Target, a TusA-related sulfurtransferase from Eubacteriales (possibly one domain of it): MIQRRMTLDHPIGLHDVRKVVERIKNIGEGEELVIQMSSQDSFRAEGIFSVLDKKDYQWTAKGGHDGNDYYIVARKR
Starting binder, an antibody Fv with heavy (H:) and light (L:) variable domains: VH: EVQLVESGGGLVQPGGSLRLSCAASGFKFYISAMTWVRQAPGKGLEWVSYIDHASIVTYYADSVKGRFTISRDNSKNTLYLQMNSLRAEDTAVYYCARLSVDPLYGPYFVWGQGTLVTVSS VL: DIQMTQSPSSLSASVGDRVTITCQASQDIKKSLNWYQQKPGKAPKLLIYDATSLQTGVPSRFSGSGSGTDFTFTISSLQPEDIATYYCQQNLSDRFTFGQGTKVEIK

Co-folded model of the target and the binder:
Amino acid sequence: MIQRRMTLDHPIGLHDVRKVVERIKNIGEGEELVIQMSSQDSFRAEGIFSVLDKKDYQWTAKGGHDGNDYYIVARKR
Amino acid sequence: EVQLVESGGGLVQPGGSLRLSCAASGFKFYISAMTWVRQAPGKGLEWVSYIDHASIVTYYADSVKGRFTISRDNSKNTLYLQMNSLRAEDTAVYYCARLSVDPLYGPYFVWGQGTLVTVSS
Amino acid sequence: DIQMTQSPSSLSASVGDRVTITCQASQDIKKSLNWYQQKPGKAPKLLIYDATSLQTGVPSRFSGSGSGTDFTFTISSLQPEDIATYYCQQNLSDRFTFGQGTKVEIK
């Protein structure tokens, strides 16, 4: 599984959701996108989850081991 | 239509416990962050606690940390607040709120109608 | 946590008056600030989001300005139905905090 990474700067906004949309288009078979953000933005991740669902991607969310980071891991269904 | 219905409030003695529930409908609960906000009689709004969609991130106001526990059951579309070691200053209306992050309409709280908790001897 | 200091705590004004409420954040919150109206016995209602943007269906006499740490909420011409308590709220992080509230009355 090849991991491609992107980092979103706090605070997350509409332009960040657009960045995810554009980046996820380039994720193919055997690849996953790891989206890193501040845990303080976890409520703003709803828009990302909605887009991933609409485009039929699998996703999970994970915390970083120190609690400061929040990760969304997405791959083609 | 988004609906949030709180329950479980009531009269309790100091040192007692209560569990609040918030039944959610009309939106995808499993992707939404949730919060509790309280308002003591005649006082302002005080944020109490936060939980993300999957219980990965939780936060508490200092005034309740160690005594209150936020949780959720996504299979039942229900948010909970376990309140232990209750004090008179915890007397308030407790609101369940969803933080809507709609890119077209901006981020805002969608509120329930509240449930009253009275902590009194 | 980000502390929100709201002023004044209460005011009385006449119908038609311009009303101004201020809110100060303890750190830079950019434009991550909302204004809510709460009428007695009701849950709060969103009026202004992102510091300056008017929520759909909210009368144009309500407005917000500011960024960073200093924010202003204005009612250009106070109406009787505007009797309420108004709150600012930061949403920069998911540790949300509110101002203390401003009670607005008609004299």
């Amino acid at each position: 599984m090849i991991q491609r990474r992107m980092t979103l700067d706090h605070p997350i906004g509409l332009h960040d959701v657009r960045k995810v949309v554009e980046r996820i288009k380039n994720i193919g078979e055997g690849e996953e996108l790891v989206i890193q953000m501040s845990s303080q933005d976890s409520f703003r991740a709803e828009g990302i989850f909605s887009v991933l669902d609409k485009k039929d991607y699998q996703w999970t969310a994970k915390g970083g081991h120190d609690g400061n980071d929040y990760y969304i891991v997405a791959r083609k269904r | 239509e988004v609906q949030l219905v709180e329950s479980g409030g009531g009269l309790v003695q100091p040192g007692g416990s209560l569990r609040l529930s918030c039944a959610a409908s009309g939106f995808k609960f499993y992707i939404s962050a949730m919060t509790w906000v309280r308002q003591a009689p005649g006082k302002g709004l005080e944020w109490v606690s936060y939980i993300d969609h999957a219980s990965i991130v939780t936060y508490y106001a200092d005034s309740v940390k160690g005594r209150f526990t936020i949780s959720r059951d996504n299979s039942k579309n229900t948010l909970y607040l376990q309140m232990n070691s209750l004090r008179a200053e915890d007397t308030a209306v407790y609101y369940c709120a969803r933080l809507s992050v709609d890119p077209l309409y901006g981020p805002y709280f969608v509120w329930g109608q509240g449930t009253l908790v009275t902590v009194s001897s | 946590d980000i502390q929100m200091t709201q002023s004044p705590s209460s005011l009385s004004a006449s119908v038609g008056d311009r009303v101004t409420i201020t809110c100060q954040a303890s750190q830079d919150i950019k434009k991550s600030l909302n204004w809510y109206q709460q009428k007695p016995g009701k849950a709060p209602k969103l009026l202004i989001y992102d510091a300056t943007s008017l929520q759909t269906g909210v009368p144009s006499r309500f407005s917000g300005s500011g960024s960073g740490t200093d924010f202003t909420f204005t009612i250009s011409s106070l109406q009787p139905e505007d009797i309420a308590t108004y709150y600012c709220q930061q949403n920069l992080s998911d540790r949300f905090t509110f101002g203390q509230g401003t009670k607005v009355e008609i004299k």

Binder residues carry the prefix H: or L:, and each chain is numbered sequentially as shown, not by an antibody scheme. All structures and outcomes here are computed, and no experiment has tested them.

The site centers on a target helix running from Ser39 to Asp53. Phe43 offers a greasy surface, touched by H:Ala33, H:Tyr50, H:Leu99 and L:Phe96. Around it lie polar and charged groups: Gln40, Ser42, Arg44 and Glu46, the last in a salt bridge with H:Arg98. To one side, Phe49, Trp59 and Tyr70 meet the heavy chain's second loop, CDR-H2. To the other, His10 and Pro11 meet the light chain.

Each round changes one or more residues in the parent sequence, the best design so far.

## Round 1: light-chain position 94

The substitution is L:D94A, in CDR-L3. It is predicted to bind much more tightly, and it becomes the parent sequence.

L:Asp94 hydrogen-bonds to target Ser42, pairs backbone to backbone with Gln40, and rests against Gln40 and Phe43. L:Ala94 keeps all of this except the Ser42 bond. The contact list alone therefore doesn't explain the gain. One inference is that a charged side chain pays a price for sitting against the aromatic Phe43, and that alanine avoids it.

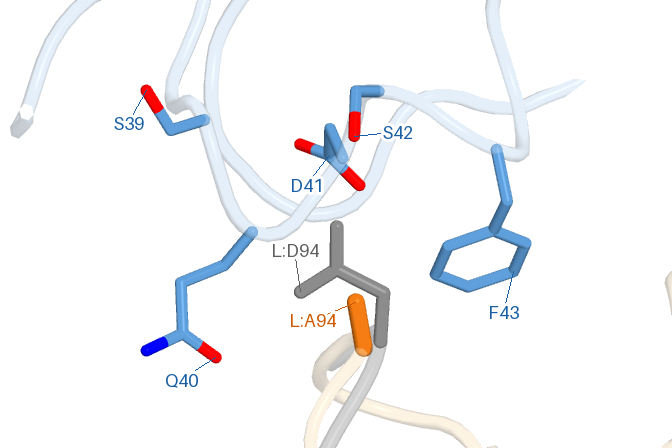
Close-up of L:D94A, with the old side chain in gray, the new one in orange and target residues, including Gln40, Ser42 and Phe43, in blue. Dashes in these pictures mark polar contacts in a single prediction; the discussion ignores those that don't recur across predictions.

## Round 2: heavy-chain position 53

H:H53N changes a CDR-H2 residue facing the target's aromatic patch. The new version ranks higher, a plain predicted gain, and replaces the parent sequence.

H:His53 touches target Phe49 and Trp59 and hydrogen-bonds to Tyr70. H:Asn53 keeps the Phe49 contact and the Tyr70 bond but gives up Trp59, which H:Tyr30 now covers. Perhaps the smaller asparagine leaves room for that neighbor, though the contacts don't prove it.

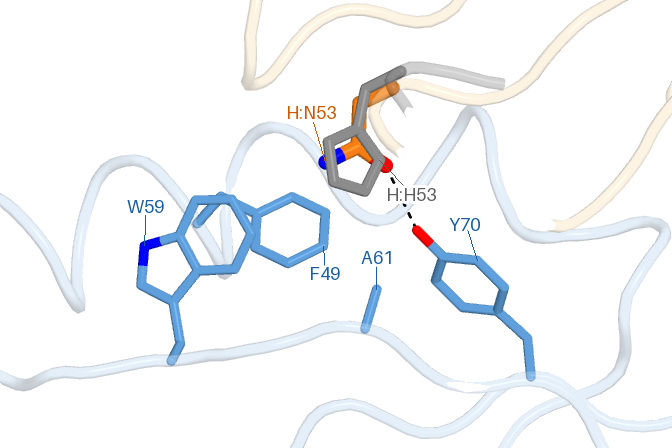
Close-up of H:H53N beside target Phe49, Trp59 and Tyr70.

## Round 3: light-chain position 32

Here L:S32Y places a large aromatic residue in CDR-L1. No change in binding is predicted, so the parent sequence stays.

L:Ser32 only grazes target Arg44, whereas L:Tyr32 lies against both Arg44 and Pro11. Elsewhere, L:Leu92 loses its contact with His10 and L:Ser93 its hydrogen bond to Gln40. The new contacts may simply be offset by those losses.

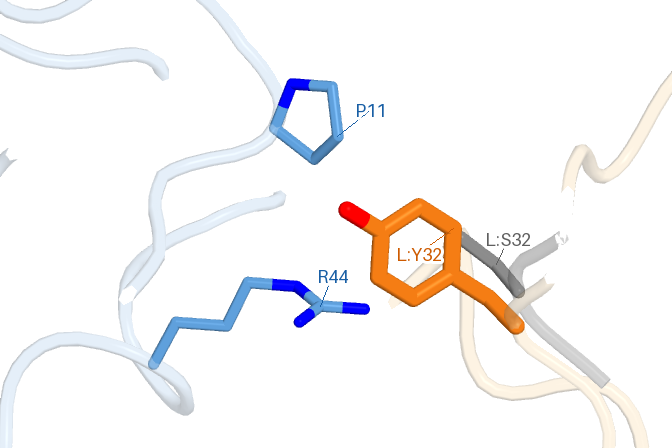
Close-up of L:S32Y with target Pro11 and Arg44.

## Round 4: heavy-chain position 100

The substitution is H:S100N, in CDR-H3. It ranks level with the parent sequence, which is kept.

Neither serine nor asparagine makes a steady contact with the target. Next door, H:Val101 shifts from target Glu46 to Phe43. Exchanging one polar side chain for another where neither touches the target would be expected to matter little.

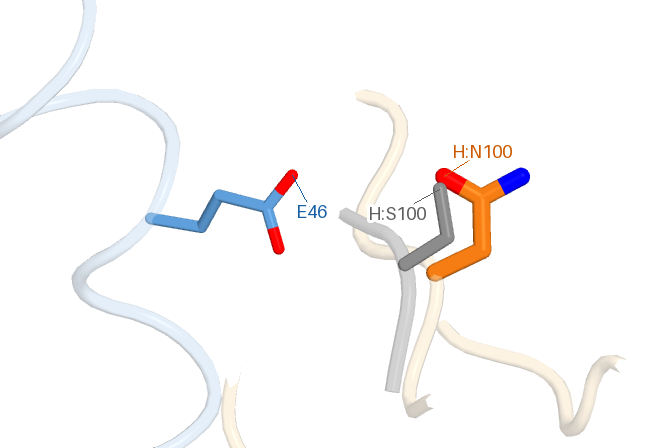
Close-up of H:S100N, with target Glu46 drawn.

## Round 5: heavy-chain positions 53, 59 and 107

Three substitutions arrive together: H:N53P and H:Y59R in CDR-H2, and H:P107D in CDR-H3. The prediction is a tie, and the parent sequence is unchanged.

H:Pro53 still touches target Phe49 but cannot keep the side-chain hydrogen bond to Tyr70. H:Arg59 trades contact with Gln40 for a hydrogen bond to Ser39. H:Asp107 stays against Phe43 and adds a salt bridge with Arg44. Gains and losses may cancel, but the combination can't show what each one contributes.

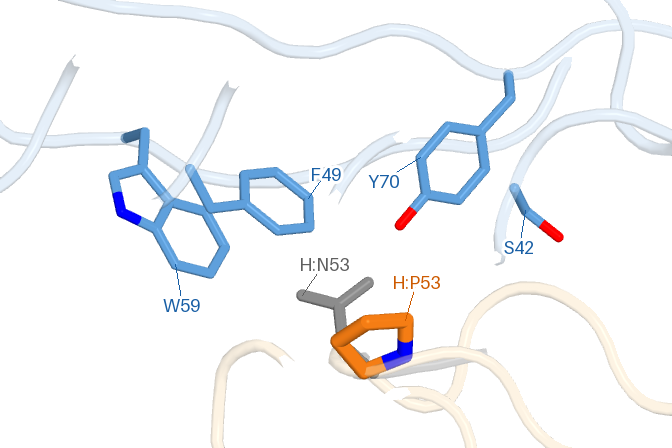
Close-up of H:N53P near target Phe49, Trp59 and Tyr70.

## Round 6: heavy-chain position 52

H:D52S shortens a CDR-H2 side chain and removes its charge. The variant is predicted to bind more weakly, so it is dropped.

H:Asp52 hydrogen-bonds to target Tyr70 and lies against its ring. H:Ser52 makes only slight contact with Tyr70 and Ser42. Serine is probably too short to replace what aspartate does here. L:Ser93 also loses its hydrogen bond to Gln40, which may add to the loss.

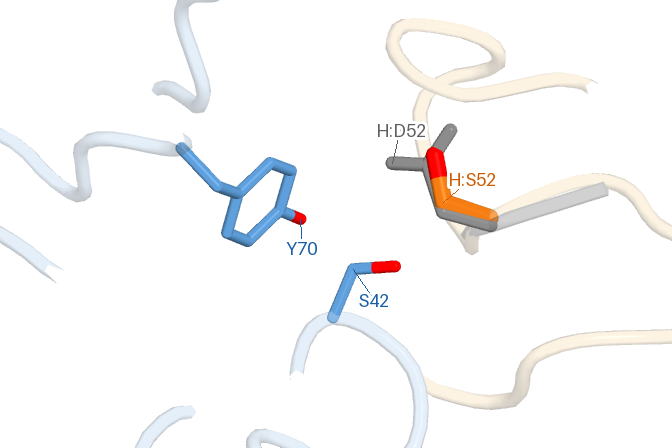
Close-up of H:D52S with target Ser42 and Tyr70.

## Round 7: heavy-chain position 33

In CDR-H1, H:A33Y swaps a very small side chain for a large aromatic one. It ranks far lower, and the parent sequence stands.

H:Ala33 sits directly against target Phe43, at the middle of the interface. With tyrosine there, the model no longer settles on a trustworthy placement of the binder, so the new contacts can't be read. The likeliest reason is size: tyrosine needs space that alanine does not.

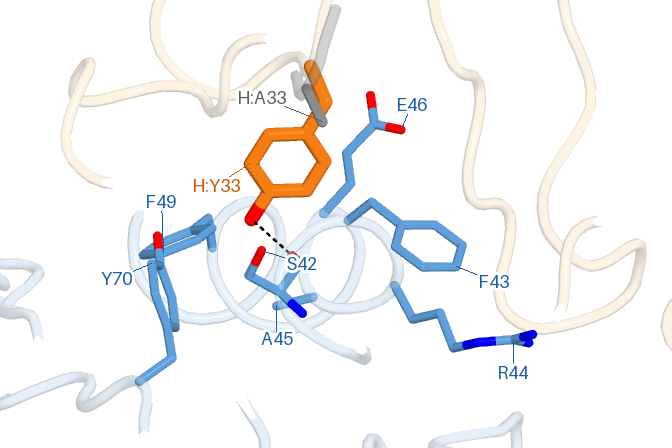
Close-up of H:A33Y and the surrounding target residues, including Phe43, Arg44 and Glu46.

## Round 8: heavy-chain positions 28, 50 and 99

This round combines H:K28N in CDR-H1, H:Y50F in CDR-H2 and H:L99I in CDR-H3. Predicted binding holds steady, and nothing is carried forward.

H:Tyr50 hydrogen-bonds to target Ser42 and to the backbone of Phe43, while its ring covers Phe43. H:Phe50 lacks the hydroxyl and keeps only the ring contact. H:Ile99 touches Phe43 as leucine did, and H:Lys28 had only a faint contact with Asp53 to lose. The surviving contacts with Phe43 may be what keeps the design level.

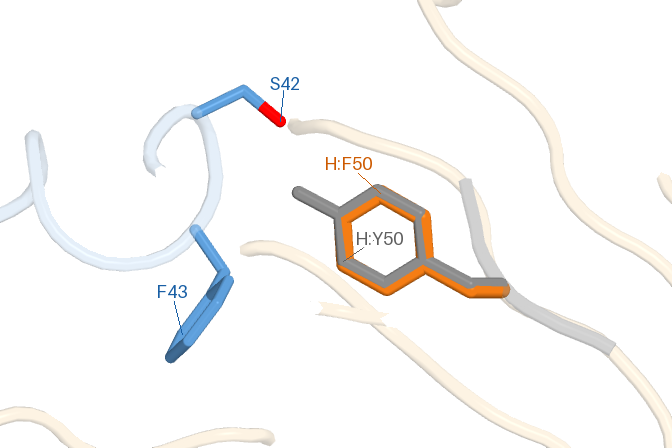
Close-up of H:Y50F with target Ser42 and Phe43.

## Round 9: heavy-chain positions 50 and 101, light-chain position 32

The substitutions are H:Y50N, H:V101Q and L:S32Q. Together they make no predicted difference, and the parent sequence remains.

H:Asn50 still touches target Phe43 but loses both of tyrosine's hydrogen bonds. H:Gln101 keeps valine's contacts with Arg44 and Glu46 and adds a hydrogen bond to the backbone of Arg44. L:Gln32 hydrogen-bonds to Arg44 as well. New polar contacts around Arg44 may make up for those lost at position 50, but the edits aren't separated.

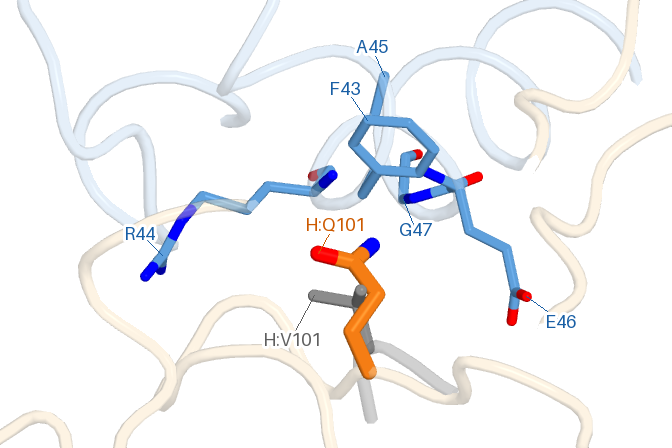
Close-up of H:V101Q near target Arg44 and Glu46.

## Round 10: heavy-chain position 53, light-chain positions 91 and 93

H:N53L is tried with L:N91M and L:S93P. The result is on a par with the parent sequence, which stays in place.

H:Leu53 gives up the hydrogen bond to target Tyr70 and reaches Trp59 as well as Phe49. L:Met91 keeps its backbone hydrogen bond to Arg44, which does not depend on the side chain. L:Pro93 still touches Gln40 but no longer hydrogen-bonds to it. Greasy contact may be standing in for lost polar contact.

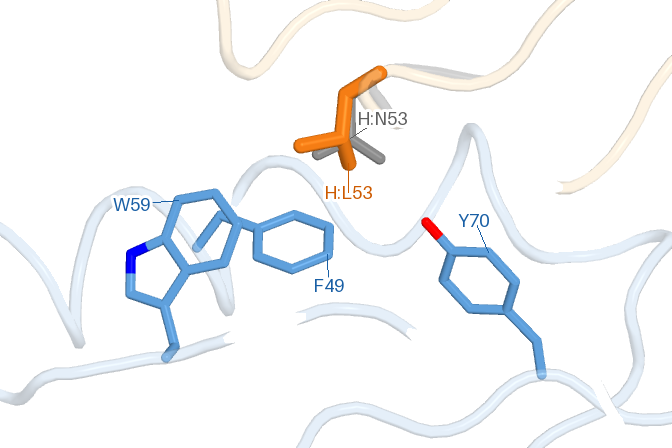
Close-up of H:N53L beside target Phe49, Trp59 and Tyr70.

## Round 11: heavy-chain position 103, light-chain positions 92 and 93

This set is H:P103G, L:L92Y and L:S93N. It brings neither a predicted gain nor a loss, and the parent sequence is retained.

H:Pro103 merely brushes target Leu14, and glycine loses even that. L:Tyr92 keeps leucine's contacts with His10 and Pro11, with an added backbone hydrogen bond to His10. L:Asn93 stays against Gln40 without serine's hydrogen bond. These are modest changes in both directions, which fits a level result.

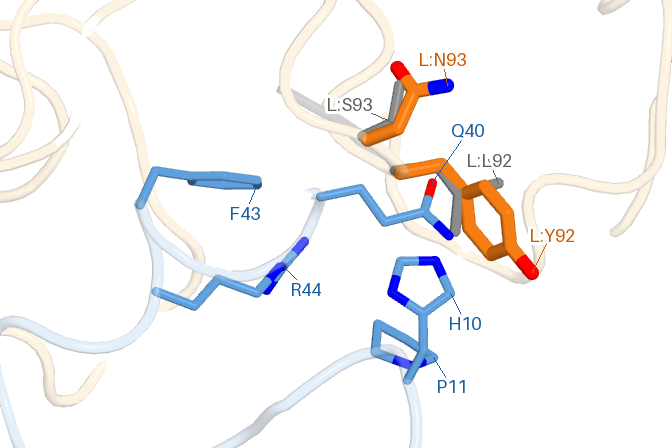
Close-up of L:L92Y and L:S93N with target His10, Pro11 and Gln40.

## Round 12: heavy-chain positions 52, 57 and 98

H:D52N and H:V57L, both in CDR-H2, are joined by H:R98E in CDR-H3. A large predicted loss follows, and all three are discarded.

H:Asn52 keeps the hydrogen bond to target Tyr70 but not the packing against it, and H:Leu57 holds valine's contacts with Ser39 and Tyr70. At position 98 the change is starker: arginine's salt bridge with Glu46 gives way to two negative charges close together. That repulsion is the leading suspect, although no variant tests it alone.

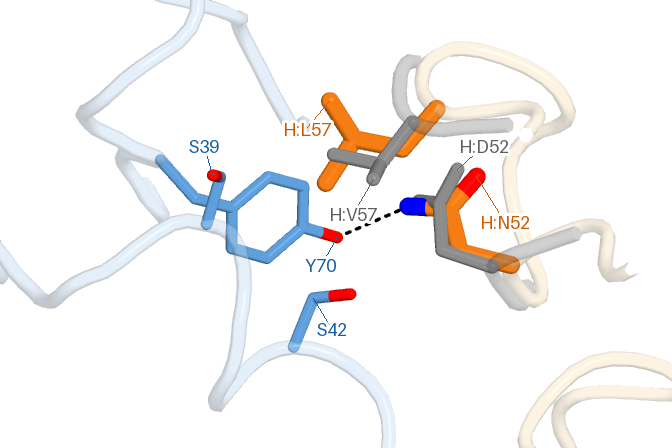
Close-up of H:V57L and H:D52N with target Ser39, Ser42 and Tyr70.

## Round 13: heavy-chain position 55

The single substitution H:S55G falls in CDR-H2. It leaves the predicted ranking where it was, and the parent sequence with it.

Neither residue makes a steady contact with the target, and no other contact changes. With only a small polar side chain removed, away from the interface, little effect would be expected.

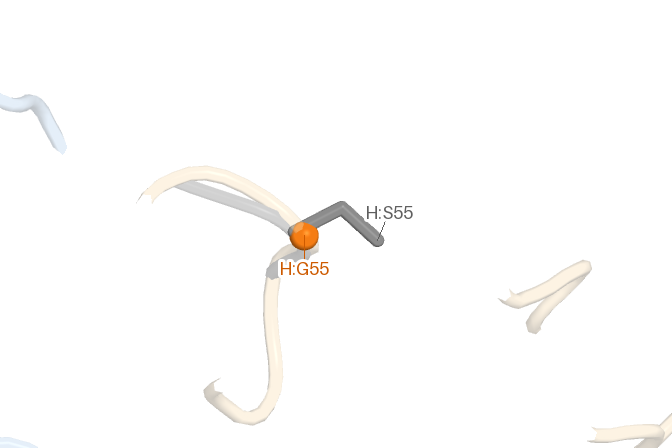
Close-up of H:S55G, with no target residue close enough to be drawn.

## Round 14: light-chain position 93

L:S93T makes a small change in CDR-L3. Its predicted binding matches that of the parent sequence, which is not replaced.

L:Ser93 both touches target Gln40 and hydrogen-bonds to it, and L:Thr93 keeps only the touch. Meanwhile H:Tyr59 gains a hydrogen bond to Gln40. That new bond may compensate for the old one.

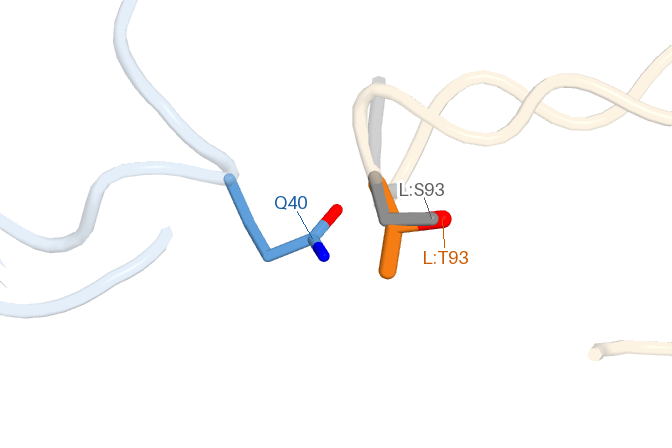
Close-up of L:S93T with target Gln40.

## Round 15: light-chain position 96

L:F96I replaces an aromatic CDR-L3 residue with a smaller aliphatic one. Once more the ranking is about equal, and the parent sequence is kept.

L:Phe96 lies against target Phe43, while L:Ile96 has no steady contact. H:Val101 and L:Asn91 move onto Phe43 instead. Having several neighbors able to cover this greasy residue may explain why losing one costs little.

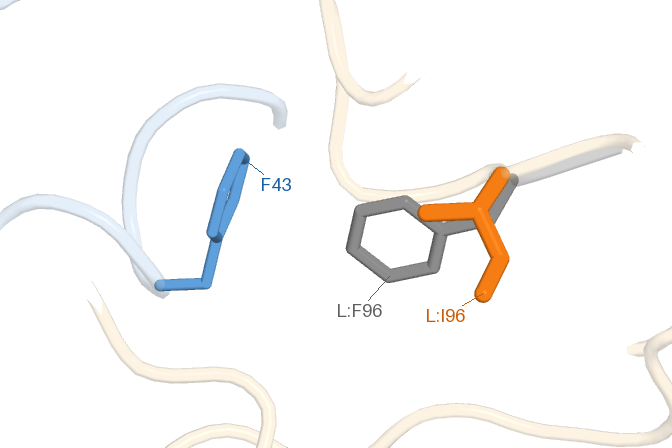
Close-up of L:F96I with target Phe43.

## Round 16: heavy-chain position 108, light-chain positions 91 and 92

The substitutions are H:Y108S, L:N91D and L:L92Y. As a set they are predicted to bind more tightly, a plain gain, and they enter the parent sequence.

H:Tyr108 had no steady contact, and neither does serine. L:Asp91 keeps the backbone hydrogen bond to target Arg44, touches Phe43 and forms a salt bridge with Arg44. L:Tyr92 again adds a backbone hydrogen bond to His10. H:Asp102 also gains hydrogen bonds to the backbone of Glu46 and Gly47. Opposite charges at Arg44 offer a sensible explanation, but the credit can't be divided.

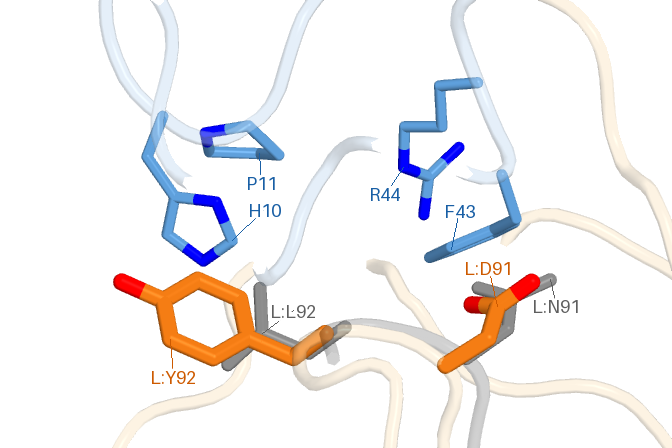
Close-up of L:L92Y and L:N91D with target His10, Pro11, Phe43 and Arg44.

## The final design

The best design carries H:H53N, H:Y108S, L:N91D, L:L92Y and L:D94A, and ranks far above the start in predicted binding.

Final binder, heavy and light variable domains: VH: EVQLVESGGGLVQPGGSLRLSCAASGFKFYISAMTWVRQAPGKGLEWVSYIDNASIVTYYADSVKGRFTISRDNSKNTLYLQMNSLRAEDTAVYYCARLSVDPLYGPSFVWGQGTLVTVSS VL: DIQMTQSPSSLSASVGDRVTITCQASQDIKKSLNWYQQKPGKAPKLLIYDATSLQTGVPSRFSGSGSGTDFTFTISSLQPEDIATYYCQQDYSARFTFGQGTKVEIK

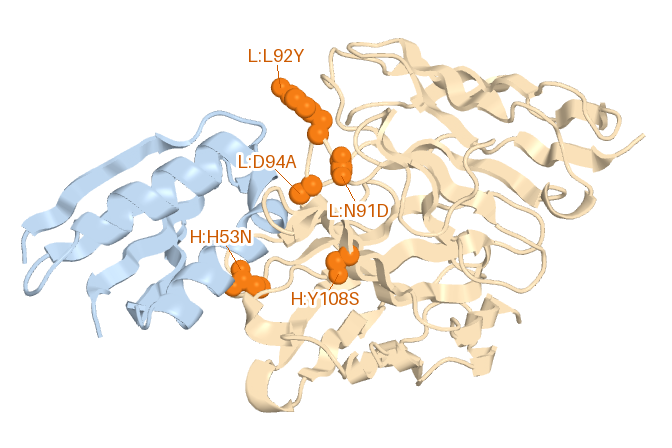
The whole final complex, with the target in pale blue, the binder in pale orange and the side chains that differ from the start as orange spheres.

## What this target wants from a binder

The predictions favor a small residue at H:33, against target Phe43: alanine works and tyrosine fares far worse. At H:52 they favor aspartate, which engages Tyr70. Serine there is worse, and asparagine appears only in a losing trio. Arginine at H:98 suits Glu46, and a negative charge there is best avoided, though that evidence also comes from the trio.

On the light chain, uncharged alanine is clearly preferred to aspartate at L:94. Three positions away, aspartate at L:91 can pair with Arg44 and belongs to a winning set. A negative charge seems to help only where a positive partner is in reach. Tyrosine at L:92 is less certain, having been in one level set and one better one.

Other positions look forgiving. Asparagine improves on histidine at H:53, yet proline and leucine hold level in mixed sets. H:50 tolerates phenylalanine and asparagine in company, L:93 accepts several residues, and L:96 can lose its aromatic ring. Phe43 needs greasy cover, but several residues can share the job.